# Changing a minibinder against FlgN, round by round

The target was the flagellar protein FlgN from Planctomycetia.

Target sequence: MNGNEVAALIQQRWEILDQLLSISRLQMTAIERGQMSELMRLLSEKQKPLNKLIELGNQIGVASADDSEDRYWDSNDIREQCRRQQDDCEKMNLELLAIEAECESKLSQNRDELRERLERVDSGWQAVSGYADHELHATSGGSLDLSSD

Starting minibinder: SKAAVIERKLREFDEAQEEYDEVVAEAEEEDDDDDDDDDDSASRIARAQYKVILLFAEIQIEEQLDDDDDDDDELEAQLAKLRAKLREARAN

Structure prediction before any mutation:
């Protein structure tokens, strides 16, 4: 594969990563605001770009099996543009991963808050009748470690 | 009960998060000298997170459902669509 063909693949990768970054930023906002309809829409939008990214990575991997210095290029300008776009893609990958890690952190916070709410309802924290806490169903009973000693 | 259903789904969510953490750890162990692996790692991480987010959305919609509320038709339609997506993701 000549350098012009590799440059075209790298340009497509750049465009896909830019699209994924935009979607992921909106995804984080939707999680923060509890916008589940928007979140589902964004997840649907994300599927085709993710599939294309995998396909492009495989194509670029095959084309880059050896040192890129051996590859034919129409000009040094195209060669240097390709290297700059590769560097951009590396930075965009890192940013995408950072956004997704932040999304995971927010999801974990929401999961923990929901779990705590469910435990309060189940354990009778709301002072419903004097039902005894049973070890069979109350995690709070098993969590006496919080106040032990 | 609704609380029991949600608790089961939270366990599924935890399992999906463990899978996500494993994919991230695998990506971190990969050598920086292989340029084409970065796209594959980012794609694998994003696909693992897709499952986590679908389960999160399912749980949130399940929590919003009210057995006595006649206005739940839209939420039930969203839930059915979401469960179809989860079945597809698990089959792949």

All structures and outcomes were computed, and none was measured by experiment.

## Round 1: A42S, I45R, I61V and E63F

Together, A42S, I45R, I61V and E63F were expected to weaken the complex greatly. On binder helix 2, I45 had rested against target L97, and E63 had touched target L114 while forming a salt bridge with target R117. Binder A42 and I61 had made only glancing contacts. The variant could not be placed reliably, leaving the cause unclear, and the starting sequence remained the working design.

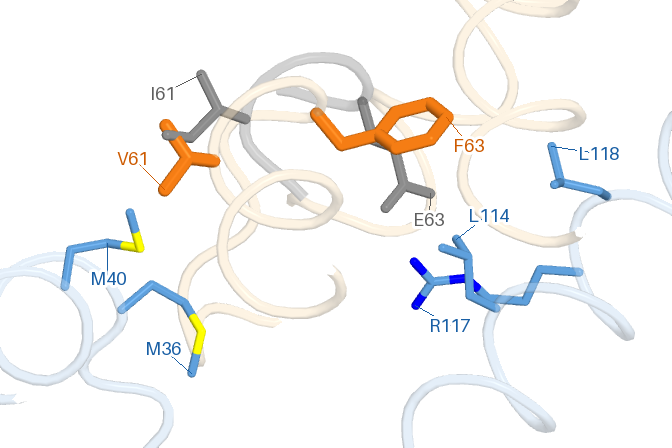
E63F and I61V are shown with old side chains in gray, new ones in orange, and target M36, M40, L114, R117 and L118 in blue. Each close-up shows one of several predicted models, with close polar atoms joined by dashes; the description keeps to bonds found in a majority of the models.

## Round 2: F13H

Versus the working design, F13H was predicted to bind far worse. The phenylalanine on binder helix 1 had lain against target L107 and R111, whereas histidine kept only R111. A smaller, more polar ring probably covered the leucine poorly, and the change was dropped.

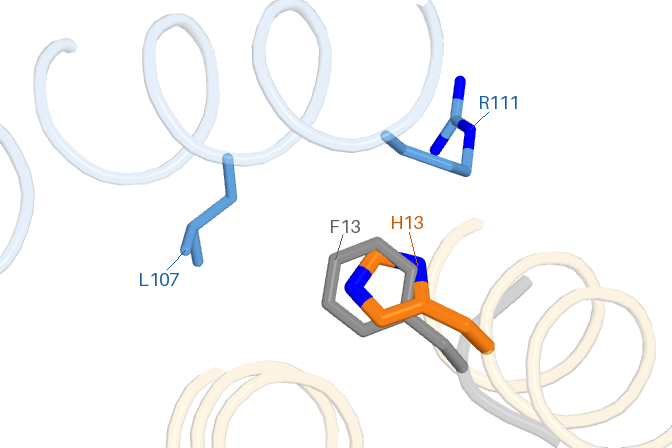
F13H is shown with target L107 and R111.

## Round 3: V52I

When binding was computed for V52I, the variant held the target less strongly than the working design. Both side chains only brushed target E104 and L107, but nearby binder Q49 lost its hydrogen bond and packing with target E104. The extra methyl group may have disturbed this neighbor. Valine stayed.

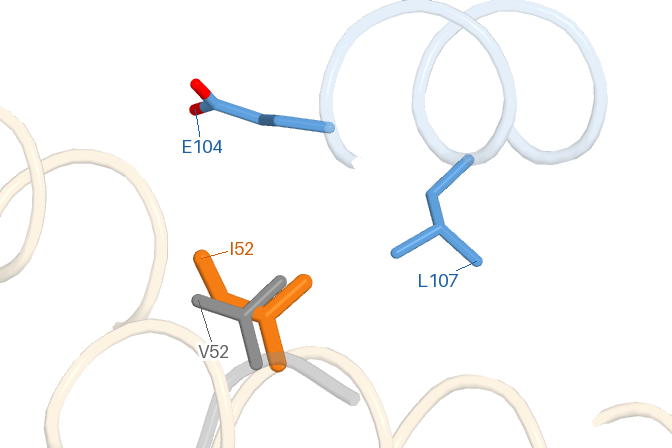
V52I is shown with target E104 and L107.

## Round 4: L10D

L10D was expected to weaken the complex and was not kept. Leucine had packed against target L114, while aspartate formed salt bridges with target R111 and R115. The binder shifted, and its Q17 lost a hydrogen bond to target R111. The new charge pairs apparently did not repay the lost hydrophobic contact.

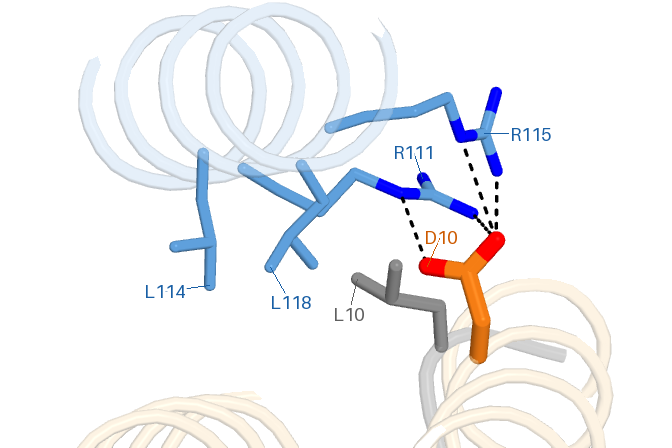
L10D is shown with target R111, L114, R115 and L118.

## Round 5: D36T

Compared with the working design, D36T was predicted to bind about equally well. Aspartate had touched target G61, and threonine found no lasting partner, suggesting that this contact contributed little. The binder kept D36.

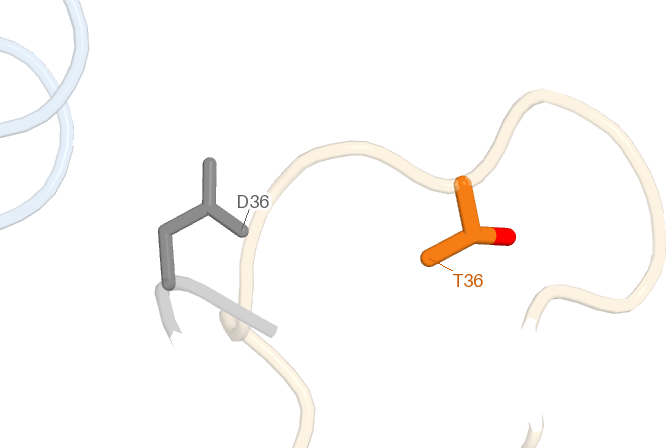
D36T is shown with the old binder laid onto the new pose and no target residue close enough to draw.

## Round 6: I61Q

For the I61Q variant, modelled binding was far weaker than for the working design. Isoleucine had only grazed target M36, yet with glutamine the binder moved, and its helix 1 lost contacts with target L107, L114 and R115. The small local contact hardly explained this, though a nonpolar residue here may have helped seat the helices. Isoleucine was retained.

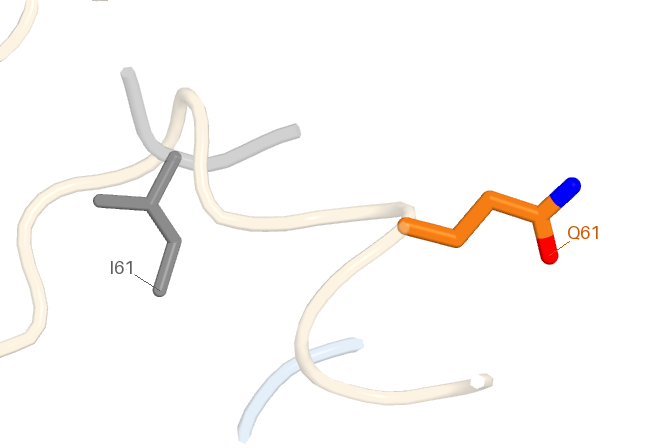
I61Q is shown with the old binder overlaid on the new pose, without any target residue near enough to draw.

## Round 7: D36Y, V52F, A57Y and K85Q

D36Y, V52F, A57Y and K85Q were expected to weaken the complex severely and were discarded. Binder V52 and A57 had lightly touched the target, D36 had met target G61, and K85 had hydrogen-bonded to target S44. The added rings may have crowded the interface, but no dependable pose emerged to show it.

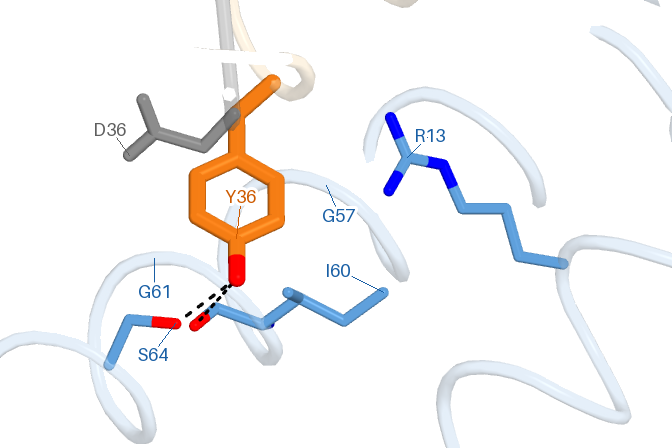
D36Y is shown with target R13, G57, I60, G61 and S64.

## Round 8: L82M

Against the working design, L82M was predicted to bind worse. On binder helix 3, either side chain reached target M40. Binder L54 gained contact with that methionine, while binder Q49 lost packing against target E104. This exchange offered no clear explanation, and leucine stayed.

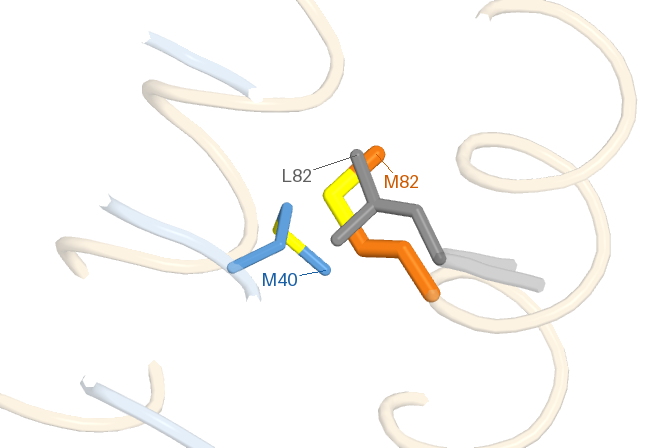
L82M is shown with target M40.

## Round 9: F13L, V52T, A57S and E63Q

With F13L, V52T, A57S and E63Q, computed binding was weaker than for the working design. Binder L13 missed target L107, as histidine had, and neutral Q63 gave up the salt bridge to target R117. Binder T52 gained a hydrogen bond to target E104, while S57 made only faint contacts. The losses plausibly outweighed the gain, and the set was dropped.

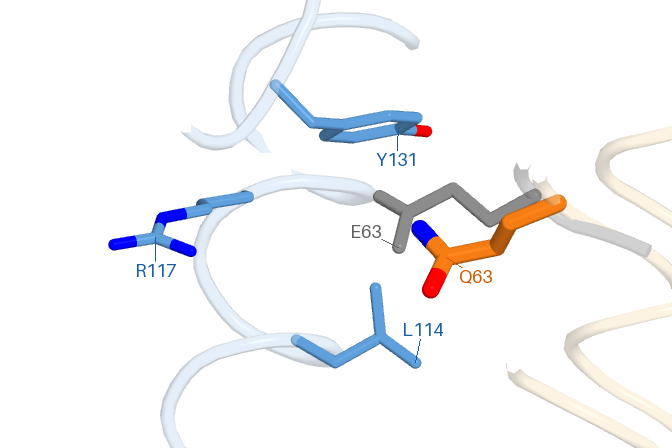
E63Q is shown with target L114, R117 and Y131.

## Round 10: Q60M

Q60M was expected to strengthen the complex and entered the working design. Both residues lay against target M36 from binder helix 2, but a nonpolar thioether probably suited that methionine better than a polar amide did. Elsewhere, binder E7 reached target L118, R47 reached target I54, and Q17 hydrogen-bonded to the backbone of target E104, although binder A46 lost target L50.

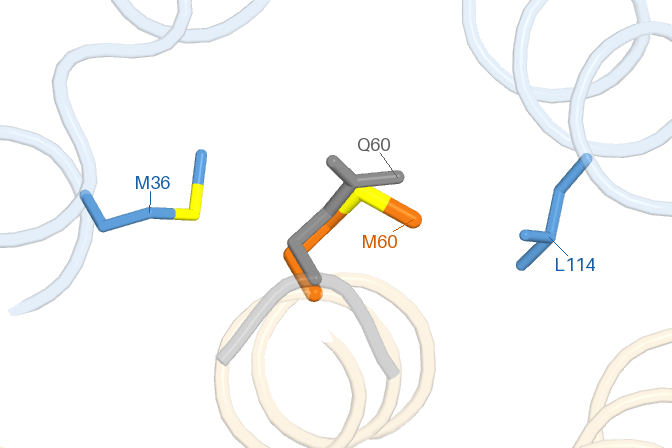
Q60M is shown with target M36 and L114.

## Round 11: A3L, A42S, E63F and E74R

Versus the new working design, A3L, A42S, E63F and E74R gave far worse predicted binding and were rejected. Binder L3 reached target V121, S42 hydrogen-bonded to target N93, and R74 skimmed target S37. Binder F63 lay against target L114 and L118 but could not form the salt bridge to R117. That loss may have mattered, although no change was isolated.

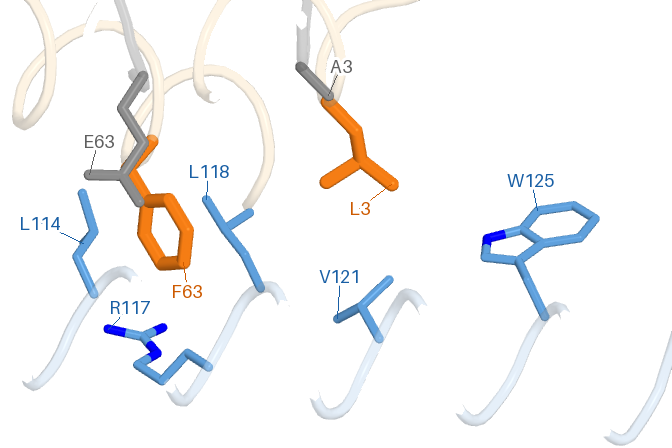
E63F and A3L are shown with target L114, R117, L118, V121 and W125.

## Round 12: D14Q, Y20P, D40E and A42D

The variant with D14Q, Y20P, D40E and A42D was modelled as binding less strongly than the working design and was set aside. It adopted a different pose, in which binder D42 paired with target R13 and E40 had no stable partner. Binder position 14 lost its salt bridges to target R111 and R115, and position 20 lost target E104. Proline may also have strained binder helix 1.

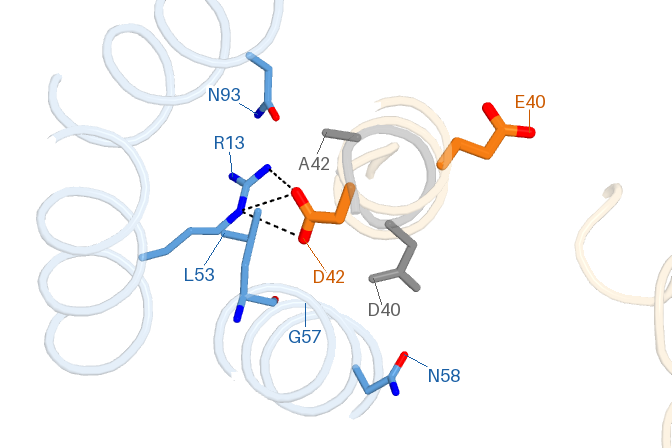
A42D and D40E are shown with target R13, L53, G57, N58 and N93.

## Round 13: L10W

L10W was expected to weaken the complex, so leucine remained. Tryptophan kept the contacts with target L114 and R115 and added R111, but binder Q17 lost its hydrogen bond to that arginine, among other rearrangements. Taken with L10D, this suggested that the site suited a moderately sized hydrophobic residue.

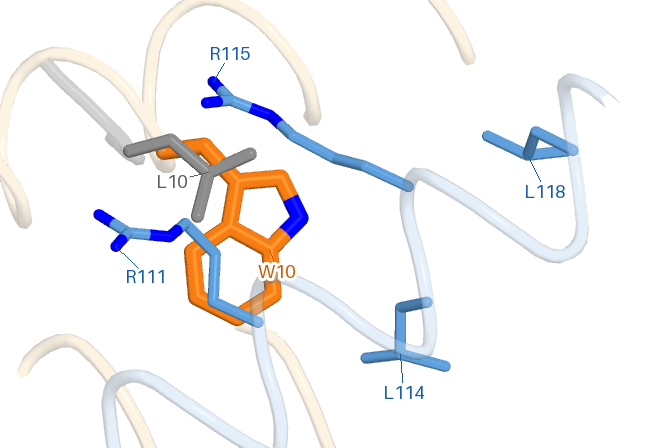
L10W is shown with target R111, L114, R115 and L118.

## Round 14: A3R, D40R, A57L and N92Q

Relative to the working design, A3R, D40R, A57L and N92Q improved predicted binding, and all were carried forward. Binder L57 packed against target M36, L39 and M40, a hydrophobic patch that alanine had scarcely reached. Binder R3 replaced a faint contact with packing on target L118, a hydrogen bond to its backbone and a salt bridge to target D122.

Binder R40 hydrogen-bonded to target N58, which aspartate had only brushed, while position 92 remained without a steady partner. Any of the new contacts could have contributed, and their shares could not be separated.

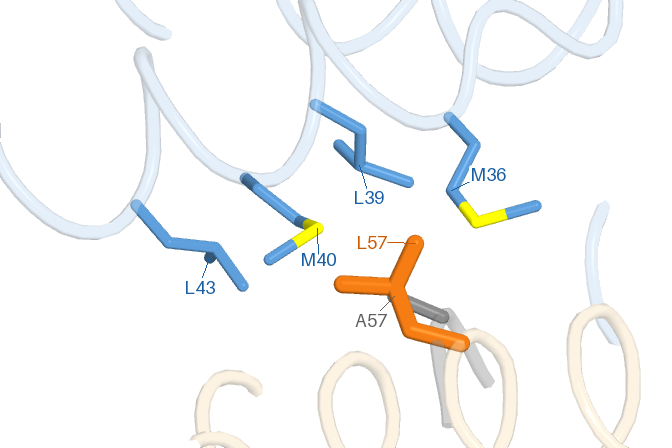
A57L is shown with target M36, L39, M40 and L43.

## Round 15: D39M

In the prediction, D39M bound about as strongly as the updated working design and was not adopted. Aspartate had formed a salt bridge with target R13 and touched L53 and G57. Methionine instead lay against target R13, L17, C89 and N93, apparently an even trade of charge pairing for packing.

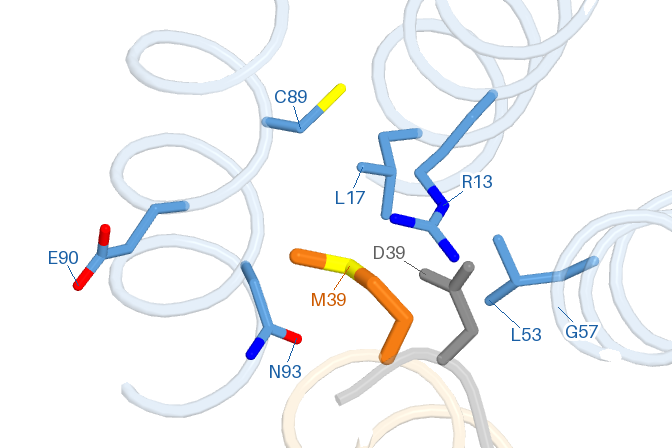
D39M is shown with target R13, L17, L53, G57, C89, E90 and N93.

## Round 16: S43A, A46I, Q49A and V52I

S43A, A46I, Q49A and V52I were expected to leave the complex about as stable, and the working design stood. Binder A49 gave up hydrogen bonds to target Q27, E104 and the E100 backbone, while binder I46 extended beyond target L50 to K46, L96 and E100. Binder positions 43 and 52 kept their partners. Added packing may have offset the lost bonds.

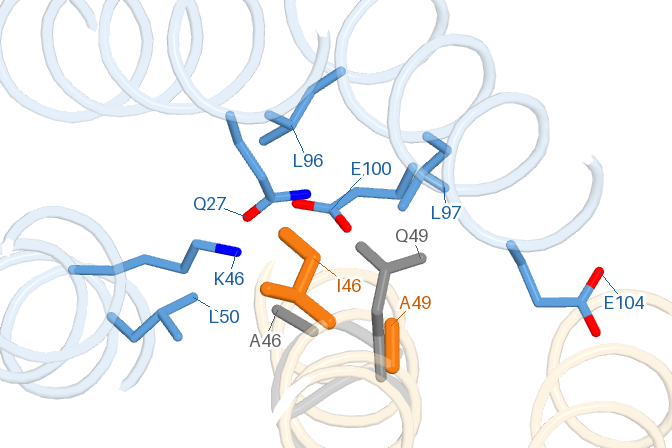
A46I and Q49A are shown with target Q27, K46, L50, L96, L97, E100 and E104.

## Round 17: D14E, Q17A, Q49A and L57V

Versus the working design, the variant with D14E, Q17A, Q49A and L57V was predicted to bind far worse and was dropped. The alanines removed hydrogen bonds to target Q27, E100, E104 and S108. Binder E14 kept the salt bridge to target R115 but not to R111, and binder V57 retained leucine's partners. Stripping so much of the polar network was a plausible cause.

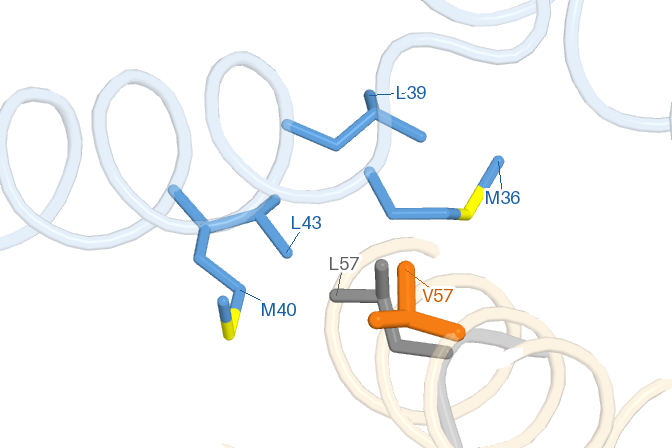
L57V is shown with target M36, L39, M40 and L43.

## Round 18: R11I

Computed binding for R11I was about as strong as for the working design. Both side chains on binder helix 1 only grazed target R115, so there was probably little to gain or lose. Arginine stayed.

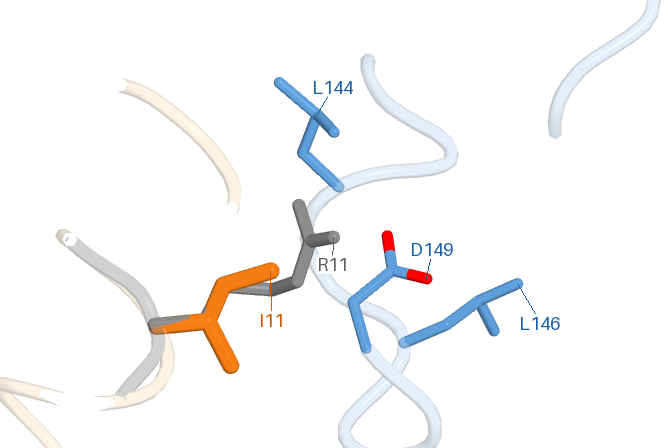
R11I is shown with target L144, L146 and D149.

## The resulting design

The best design came from round 14 and carried A3R, D40R, A57L, Q60M and N92Q. It was predicted to bind far better than the start, with a confidently modelled interface.

Final minibinder: SKRAVIERKLREFDEAQEEYDEVVAEAEEEDDDDDDDDDRSASRIARAQYKVILLFLEIMIEEQLDDDDDDDDELEAQLAKLRAKLREARAQ

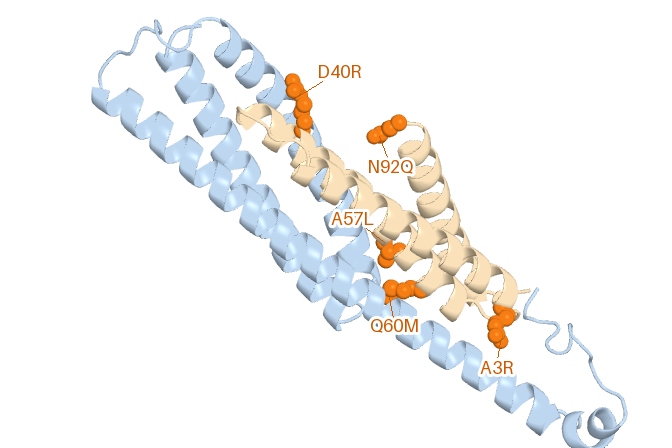
The whole final complex is shown with the target in pale blue, the binder in pale orange, and side chains that differ from the start as orange spheres.

## What FlgN wanted from a binder

The predictions favored nonpolar side chains over target M36, L39 and M40, supplied by binder M60, I61 and L57, the last introduced only within a group. They also favored binder F13 against target L107 and binder L10 against target L114.

Around this packing, the preferred design matched charges: binder D14 with target R111 and R115, E63 with target R117, and R3 with target D122. Binder Q17 and Q49 supplied hydrogen bonds around target E104, and R40 bonded to target N58. These positions were changed only in combinations, so their individual worth remained uncertain. Binder positions 11, 36 and 39 tolerated the single changes tried.

The predictions argued against polar replacements at binder positions 10, 13 and 61, tryptophan at 10, and sets that removed E63 or both Q17 and Q49. Even the conservative V52I and L82M, each made alone, lowered predicted binding.